How do you hold onto a surface that is greasy in the middle and charged around the edges? The target here is 6,7-dimethyl-8-ribityllumazine synthase from *Herpetosiphon aurantiacus*, an enzyme of riboflavin biosynthesis. The site offers aromatic and aliphatic side chains, with acids, a lysine and polar loops close by. A binder has to cover the first group without leaving the second badly matched. Every structure and every outcome below comes from computation; nobody has measured binding in the lab.

The target sequence: MNVIEGNLIGTGLRVAIVIARWNDFIGGNLLEGAVNTLKRHGVNDDDISVAWCPGSYEIPLVVKKIAERGQHDAIITLGAVIRGATSHYEVVVNAVSSGVTKVMHDTGIPVLLGVLTTDTIEQAIERAGTKAGNKGSECAVAAIEMANLLKQL

The binder is an 82-residue minibinder built from three helices. Its starting sequence: HHTEEEKREARRERILKHLREQYEQFLRRVARAAKEAEDSEEGREYLRKVLKIFRRFLRWARRTIRMIENGEDEILERYFDR

Computed backbone of the complex, before any changes:
């Protein structure tokens, strides 16, 4: 049996992070978790780039531009979409999910979805480095694994 | 034009109401975390983590209020319910 898998050694990897400014009280903690985890796995600080955009709806366009330049081994998306009083929540969630998926398939670059989508602020807090881990850190590990996996394929 | 002023006031009221609701939810979370901190070191560590995010929230809320004061509420509405 020939097993192909990515290791968790980040040395030499170039990682882009696209993060939404809206709700950046959550996003800031996600970013901290992602960056700290990338560095702990050997990604050089100089090989991490961070692009801020206004809201999560804008994330797919920024990801597309970055991916098309072909200068990164993985892209991490971070943000928080917290359900409000209107149906705009579903519109944003669908646009982010669909847009990120399309970029990943069109370019072959792994794009990790670290945009939290929650009904309450409390749910977002739990996933941003308190009781239920840090989604940004989880995405960083997956980004390293995917980048190393894809280099073998 | 006074119709536009009515829309603007309604928009500001929606944004401020949402901010107040988020703040109240956050305070309840902080209060719960503070209560857990009385019982264990794990609870105290949780409180520290929640307070870190709370400080970020206060900065974010102040920026948002400043945008409302500067007449940028239309921009805020594009993102506030998202």
């Amino acid at each position: 049996m020939n097993v192909i898998e990515g290791n968790l050694i980040g040395t030499g990897l170039r990682v882009a992070i696209v993060i939404a400014r809206w709700n950046d009280f959550i996003g800031g903690n996600l970013l901290e978790g992602a960056v700290n985890t990338l560095k702990r796995h050997g990604v050089n600080d100089d090989d991490i780039s961070v692009a801020w955009c206004p809201g999560s709806y804008e994330i797919p366009l920024v990801v597309k531009k970055i991916a098309e330049r072909g200068q990164h081994d993985a892209i991490i998306t971070l943000g928080a979409v917290i359900r409000g009083a209107t149906s705009h929540y579903e519109v944003v969630v669908n646009a982010v999910s669909s847009g990120v998926t399309k970029v990943m398939h069109d370019t072959g670059i792994p794009v990790l979805l670290g945009v939290l989508t929650t009904d309450t602020i409390e749910q977002a807090i739990e996933r941003a480095g308190t009781k239920a881990g840090n989604k940004g850190s989880e995405c960083a590990v997956a980004a390293i694994e995917m980048a190393n996996l894809l280099k073998q394929l | 034009h006074h119709t536009e002023e009515e829309k603007r006031e309604a928009r500001r009221e929606r944004i401020l109401k949402h901010l107040r609701e988020q703040y109240e939810q956050f305070l309840r979370r902080v209060a719960r975390a503070a209560k857990e901190a009385e019982d264990s070191e794990e609870g105290r560590e949780y409180l520290r983590k929640v307070l870190k995010i709370f400080r970020r929230f206060l900065r974010w809320a102040r920026r948002t209020i400043r945008m409302i004061e500067n007449g940028e509420d239309e921009i805020l509405e594009r993102y506030f319910d998202r």

In the starting model, binder helices 1 and 2 cover the target's Phe25, Ile121 and Ile125, while helix 3 leans on the target's Trp22. Salt bridges ring the site, such as binder Lys52 with target Glu32 and binder Arg63 with target Asp24. Each step below tests one or two substitutions on the working design, meaning the best one so far.

Give a verdict on R29L, in helix 1: tighter, looser or the same? Tighter, by prediction. Arg29 rests on the target's Glu122 and forms a salt bridge with Glu126. Leu29 gives up that charge pair, keeps Glu122 and adds Ile125. The likely gain is a nonpolar side chain meeting a nonpolar neighbor. R29L joins the working design.

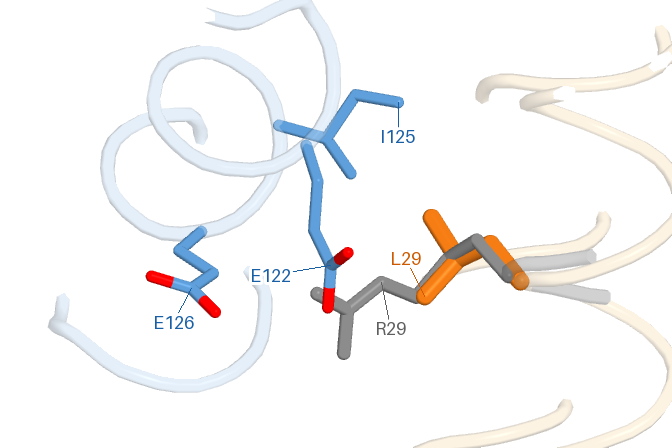
R29L with target residues Glu122, Ile125 and Glu126; the old side chain is gray, the new one orange and the target's residues blue. Each close-up shows one of several predicted models, with close polar atoms joined by dashes; some don't hold up in repeat predictions, and the text doesn't count them.

What does F80M, in helix 3, do to binding strength? The model expects it to be about unaffected. Phe80 sits against the target's Trp22, and Met80 only grazes it. Both side chains are large and nonpolar, which may be why the swap costs so little. The working design keeps Phe80.

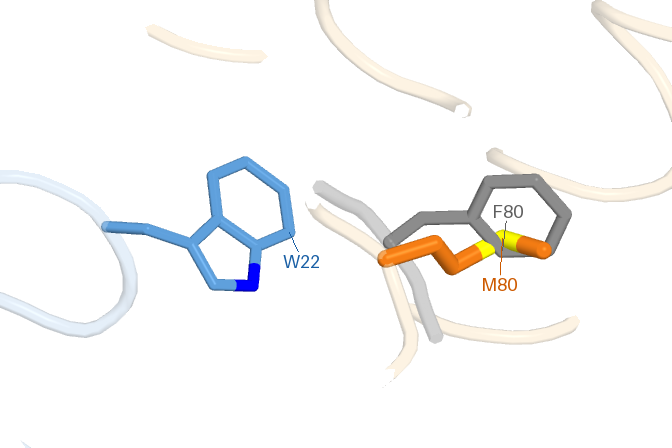
F80M beside the target's Trp22.

Would Y79V, also in helix 3, count as an affinity-maturing change? No, predicted affinity stays about flat. Tyr79 touches the target's Trp22, Pro54 and Gly55, and its backbone hydrogen-bonds to Trp22. Val79 keeps Trp22 and Pro54 but loses Gly55 and the hydrogen bond. The contacts alone would suggest a loss, so they don't explain the level result. Tyr79 stays.

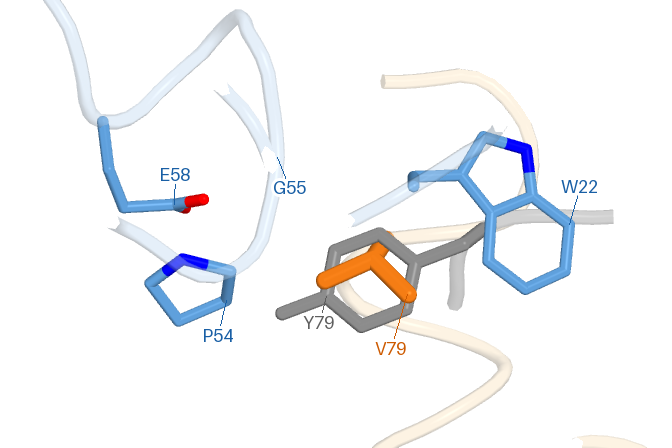
Y79V near target residues Trp22, Pro54, Gly55 and Glu58.

How does the pair W60F, in helix 2, and R82Q, in the loop at the binder's end, stack up against the working design? Ahead of it, by prediction. Phe60 is smaller than Trp60 but still covers the target's Trp22 and Phe25, and now touches Asn23. Gln82 keeps its backbone hydrogen bond to Asn23 and its contact with Val92, while its side chain adds a hydrogen bond to the backbone of Ser56. That new bond may help, but the two substitutions came together, so neither can claim the credit. Both are carried forward.

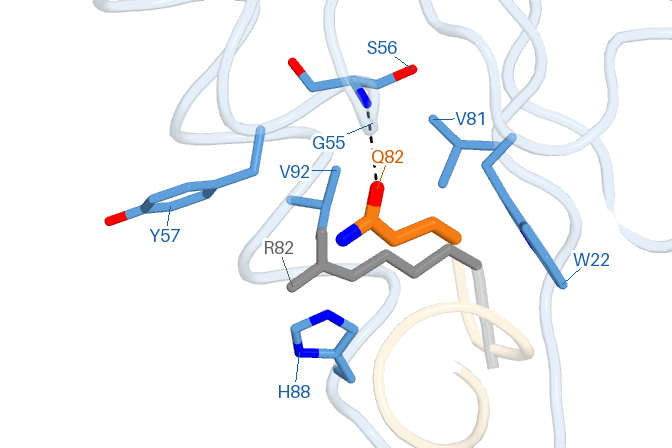
R82Q with target residues Trp22, Gly55, Ser56, Tyr57, Val81, His88 and Val92.

Does combining I53E, in helix 2, with Q82K damage binding to the target? It does, and the predicted loss is large. Ile53 sits against the target's Phe25, Asn29 and Ile125. Glu53 gains a hydrogen bond to Asn29 but loses Phe25. Lys82 loses all of Gln82's steady contacts, and hydrogen bonds from Tyr79 and Asp81 vanish too. A charged side chain beside nonpolar Ile125 is a plausible part of the problem, though the pair can't be separated. Neither is kept.

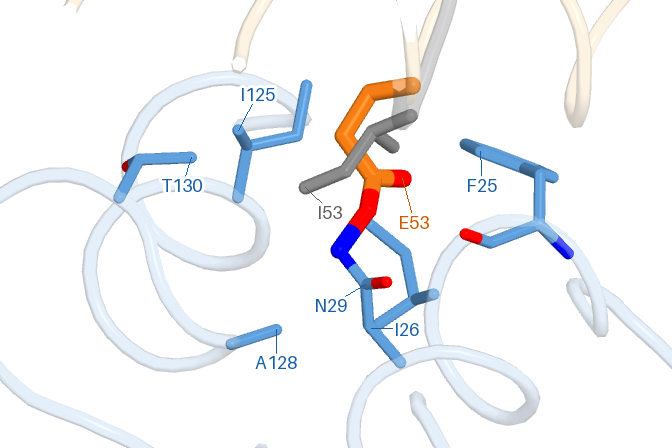
I53E with target residues Phe25, Ile26, Asn29, Ile125, Ala128 and Thr130.

What's the verdict on I75E with D81G, both in helix 3? Unfavorable, with weaker predicted binding. Residue 75 makes no steady contact with the target before or after. Asp81 touches the target's Gly84, Thr86 and His88, and hydrogen-bonds to Thr86 and to the backbone of Ala85. Gly81 has no side chain to do any of this, which probably contributes. Elsewhere, Leu76 loses Trp22 and Tyr79 its backbone hydrogen bond, while His18 picks up a hydrogen bond to the backbone of Gly84. The working design stays as it was.

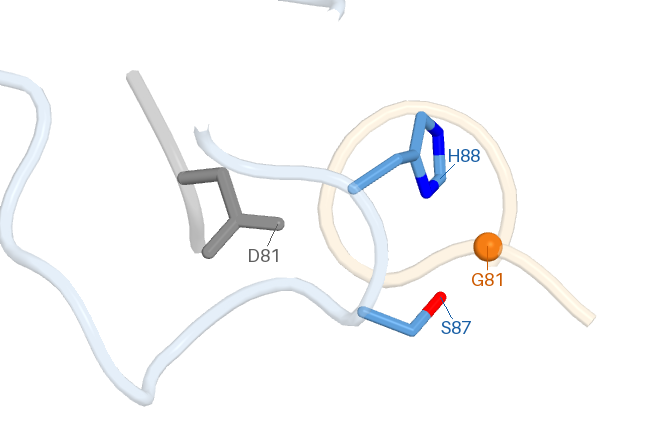
D81G near target residues Ser87 and His88, with the old binder laid onto the new pose.

Give a verdict on T3S, in the loop before helix 1: tighter, looser or the same? About the same, the model says. Neither Thr3 nor Ser3 has a steady contact with the target, and the two are chemically similar, so little change is unsurprising. Thr3 remains.

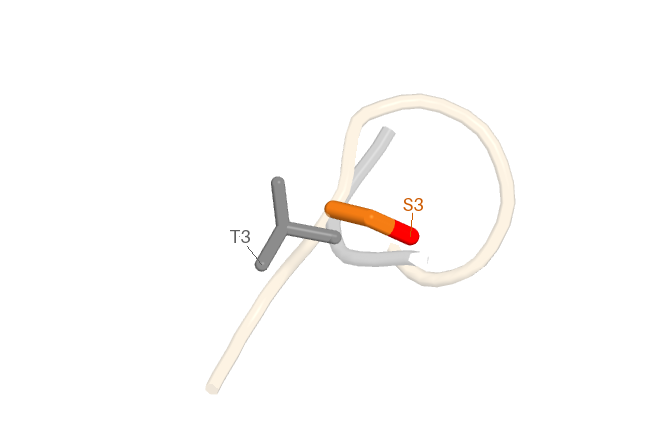
T3S, with no target residue close enough to be drawn.

What do F26I, in helix 1, and F80M do together to binding strength? It is predicted to increase. Ile26 keeps all three of Phe26's neighbors on the target: Phe25, Ile121 and Ile125. Met80 rests on Trp22 this time, while binder Ile53 loses Phe25. F80M was about level when tried alone in an earlier background, which hints that F26I matters here but doesn't prove it. An aliphatic side chain evidently suits this nonpolar patch. Both substitutions enter the working design.

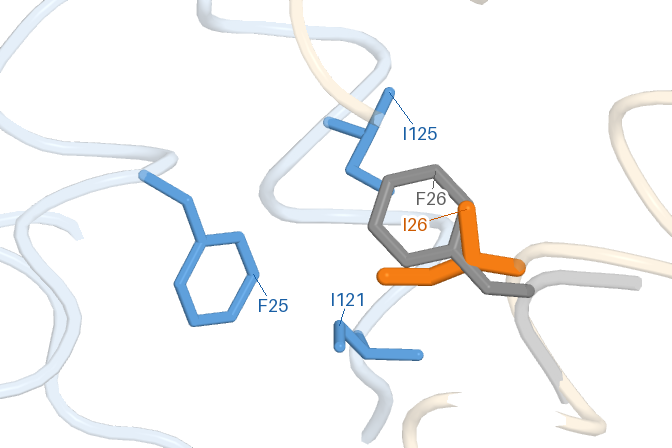
F26I with target residues Phe25, Ile121 and Ile125.

Would I26T plus L76N, in helices 1 and 3, be considered affinity-maturing? No, the pair is predicted to erode affinity. Thr26 loses Phe25 and only brushes Ile121 and Ile125, and Asn76 has just a marginal touch on Trp22 where Leu76 sat firmly. Both changes put polar groups against nonpolar target residues, a likely reason for the loss, but their shares are unknown. Ile26 and Leu76 stay.

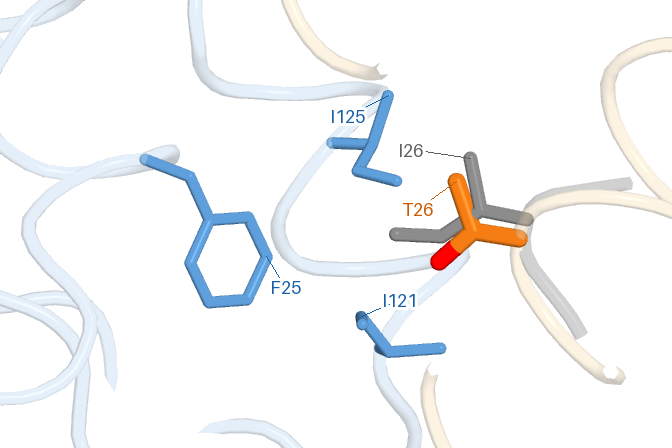
I26T with target residues Phe25, Ile121 and Ile125.

How does the double variant Y46I and K49F, in helix 2, compare with the working design? Behind it, by prediction. Tyr46 touches the target's Thr130 and Lys131; Ile46 has no steady contact. Phe49 trades Thr130 for Ile125, Ala128 and Gly129. Meanwhile Ile26 and Leu29 both lose Ile125, and Glu36 loses its salt bridge with Lys131. The new contacts at 49 apparently don't repay what goes missing around them. Neither substitution is adopted.

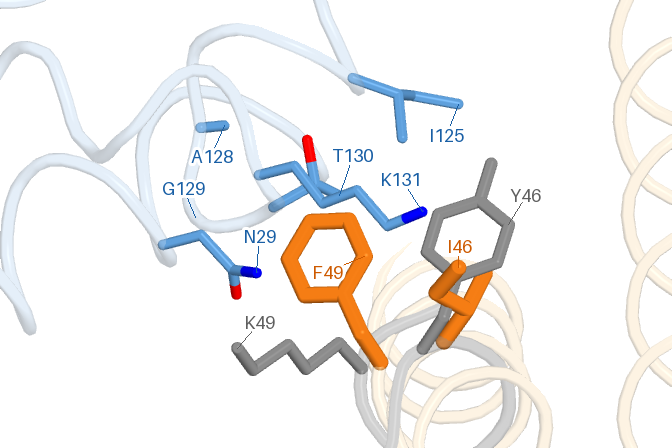
Y46I and K49F with target residues Asn29, Ile125, Ala128, Gly129, Thr130 and Lys131.

Does R8K with Q25R, both in helix 1, damage binding? Not noticeably; predicted binding is about stable. Residue 8 has no steady target contact either way. Arg25 keeps Gln25's contact with Ile121 and gains a salt bridge with Glu122, but Arg32 loses its own salt bridge with that same residue. One charge pair seems to replace another. Met80 also loses Trp22. Arg8 and Gln25 stay.

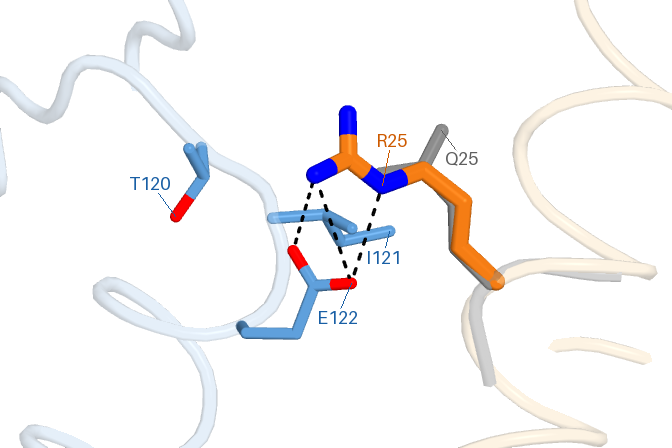
Q25R with target residues Thr120, Ile121 and Glu122.

What's the verdict on K49R, in helix 2? Neutral, with predicted binding about unchanged. Lys49 and Arg49 both rest on the target's Thr130, and Ile53 now touches it too. The two side chains are long and positively charged, which fits the flat result. Lys49 is retained.

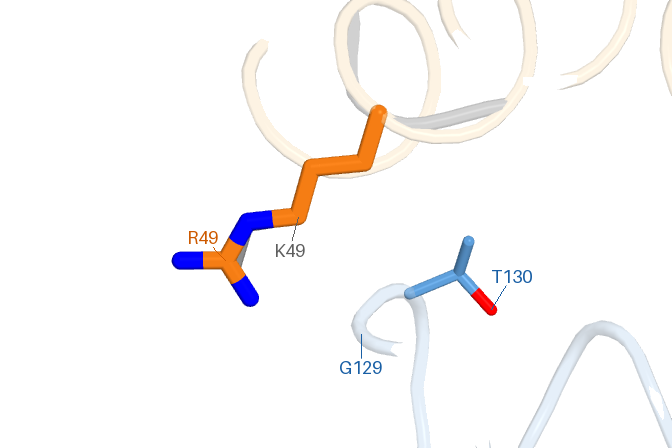
K49R with target residues Gly129 and Thr130.

Give a verdict on F60Y: tighter, looser or the same? About the same, as modelled. Phe60 touches the target's Trp22, Asn23 and Phe25; Tyr60 keeps the last two and loses Trp22. The aromatic ring survives, which may be what counts. Phe60 stays.

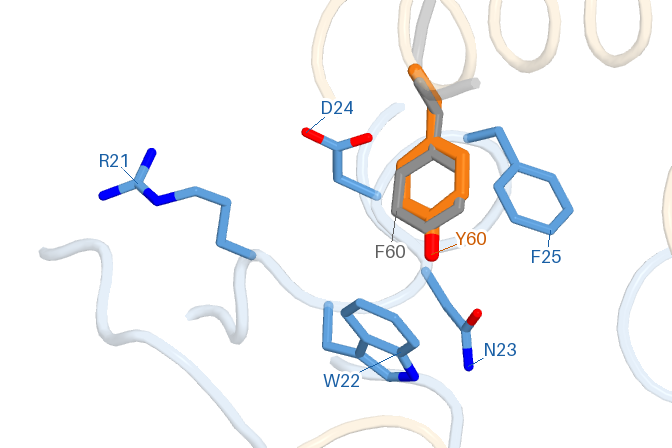
F60Y with target residues Arg21, Trp22, Asn23, Asp24 and Phe25.

At the same position, what does F60I do to binding strength? It is predicted to fall sharply. Ile60 still touches Phe25 and adds Asp24, but loses Trp22 and Asn23. Losing Trp22 can't be the whole story, since Tyr60 lost it too and held level. The likelier cause is the missing aromatic ring: Trp, Phe and Tyr all work better here than Ile. Phe60 stays again.

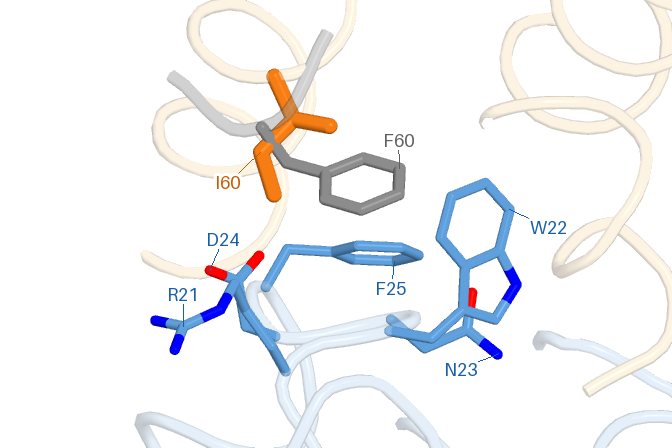
F60I with target residues Arg21, Trp22, Asn23, Asp24 and Phe25.

Would K52R, in helix 2, together with Q82E be an affinity-maturing change? No, predicted affinity is about flat. Arg52 loses Lys52's salt bridge with the target's Glu32. Glu82 gains a side-chain hydrogen bond to the backbone of Ser56 and backbone hydrogen bonds to Asn23 and Ile82, but it sits near Glu58, a like charge. Gains and losses may simply offset. Lys52 and Gln82 are kept.

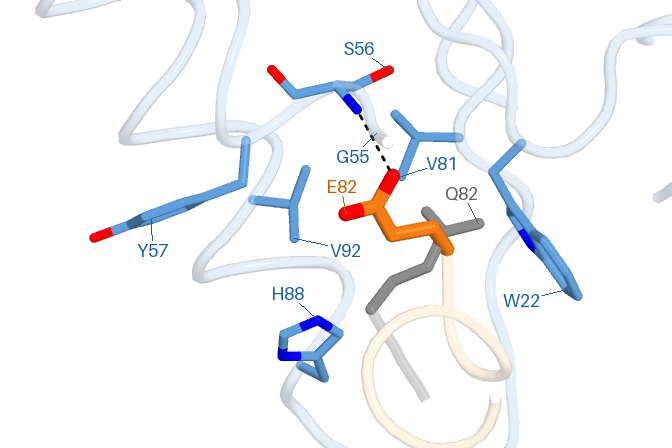
Q82E with target residues Trp22, Gly55, Ser56, Tyr57, Val81, His88 and Val92.

How does E36D, in helix 1, with R78F, in helix 3, stack up against the working design? Roughly level, by prediction. Asp36 is one carbon shorter than Glu36 and loses the salt bridge with the target's Lys131. Phe78 only skims Glu58 and His88, little more than Arg78 managed with His88. The lost salt bridge may therefore be worth little, unless R78F masks its cost. The working design is unchanged.

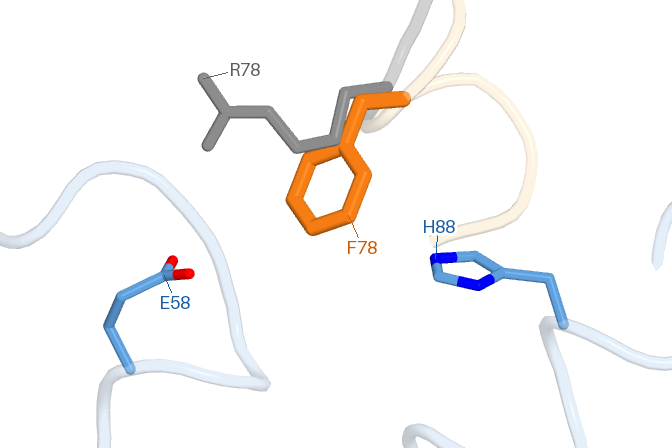
R78F near target residues Glu58 and His88.

Does pairing F57I, in helix 2, with Y79T damage binding? It does; predicted binding suffers. Ile57 still touches the target's Phe25. Thr79 keeps Trp22 but loses Pro54, Gly55 and the backbone hydrogen bond. New contacts from His18 and Gln22, including a hydrogen bond from Gln22 to Asn23, don't rescue it. Y79V lost much the same contacts yet stayed level, so the contacts don't settle which change hurts. Phe57 and Tyr79 remain.

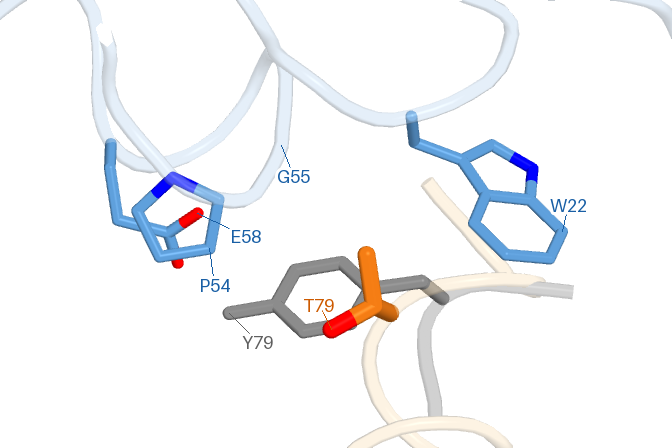
Y79T with target residues Trp22, Pro54, Gly55 and Glu58.

What's the verdict on Y46Q with K49S? Unfavorable, with weaker predicted binding. Gln46 keeps Thr130 and Lys131 and hydrogen-bonds to the backbone of Lys131; Ser49 keeps Thr130 and hydrogen-bonds to the backbone of Gly129. Against that, Ile26 loses Ile125 and Glu36 loses its salt bridge. Given those local gains, the contacts don't clearly explain the drop. Tyr46 and Lys49 stay.

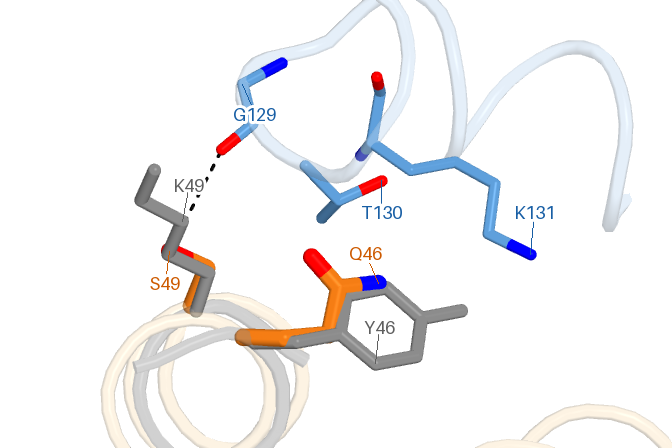
Y46Q and K49S with target residues Gly129, Thr130 and Lys131.

Give a verdict on T64M, in helix 2: tighter, looser or the same? About the same, the model predicts. Thr64 scarcely reaches the target's Trp22, while Met64 sits firmly on it. Ile26 loses Phe25, however, which may cancel the gain. Thr64 is kept.

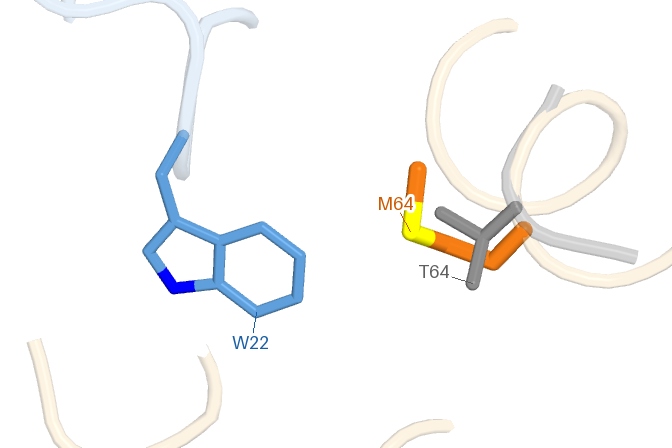
T64M beside the target's Trp22.

The best design overall is therefore the one that carries R29L, W60F, R82Q, F26I and F80M. It is predicted to bind far better than the start, and its modelled interface is confident. Its sequence: HHTEEEKREARRERILKHLREQYEQILRLVARAAKEAEDSEEGREYLRKVLKIFRRFLRFARRTIRMIENGEDEILERYMDQ

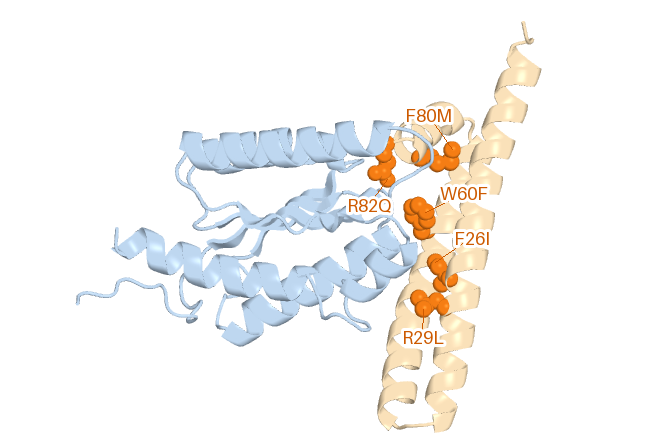
The whole final complex, with the target pale blue, the binder pale orange and the side chains that differ from the start shown as orange spheres.

So what does this target want from a binder? The predictions favor a nonpolar core. Position 29 does better with Leu than Arg, near Ile125. Position 26 seems to suit Ile, and polar Thr there was part of a losing pair. Ile53 is best left alone, since Glu53 featured in a steep loss, though alongside Q82K.

Position 60, facing Trp22 and Phe25, has the clearest lesson: keep it aromatic. Phe and Tyr come out about level, and Ile alone is much worse. On helix 3, position 80 accepts Phe or Met, and Leu76 is worth keeping, since Asn76 appeared in a losing pair. Tyr79 tolerates Val, while Thr has been tried only alongside F57I, in a pair that lost.

At the polar edge, position 49 takes Lys or Arg equally well. Changing Tyr46 and Lys49 together lost both times, so leaving that pair intact is the safer choice. Asp81 looks useful for its hydrogen bonds, though D81G was never tested alone. At position 82, Gln and Glu both appear workable, while Lys was part of the steep loss.

Two cautions apply throughout. Avoid placing polar or charged groups against Phe25, Ile121 and Ile125. And don't count on a new salt bridge or hydrogen bond to raise predicted affinity, because several appeared here without doing so.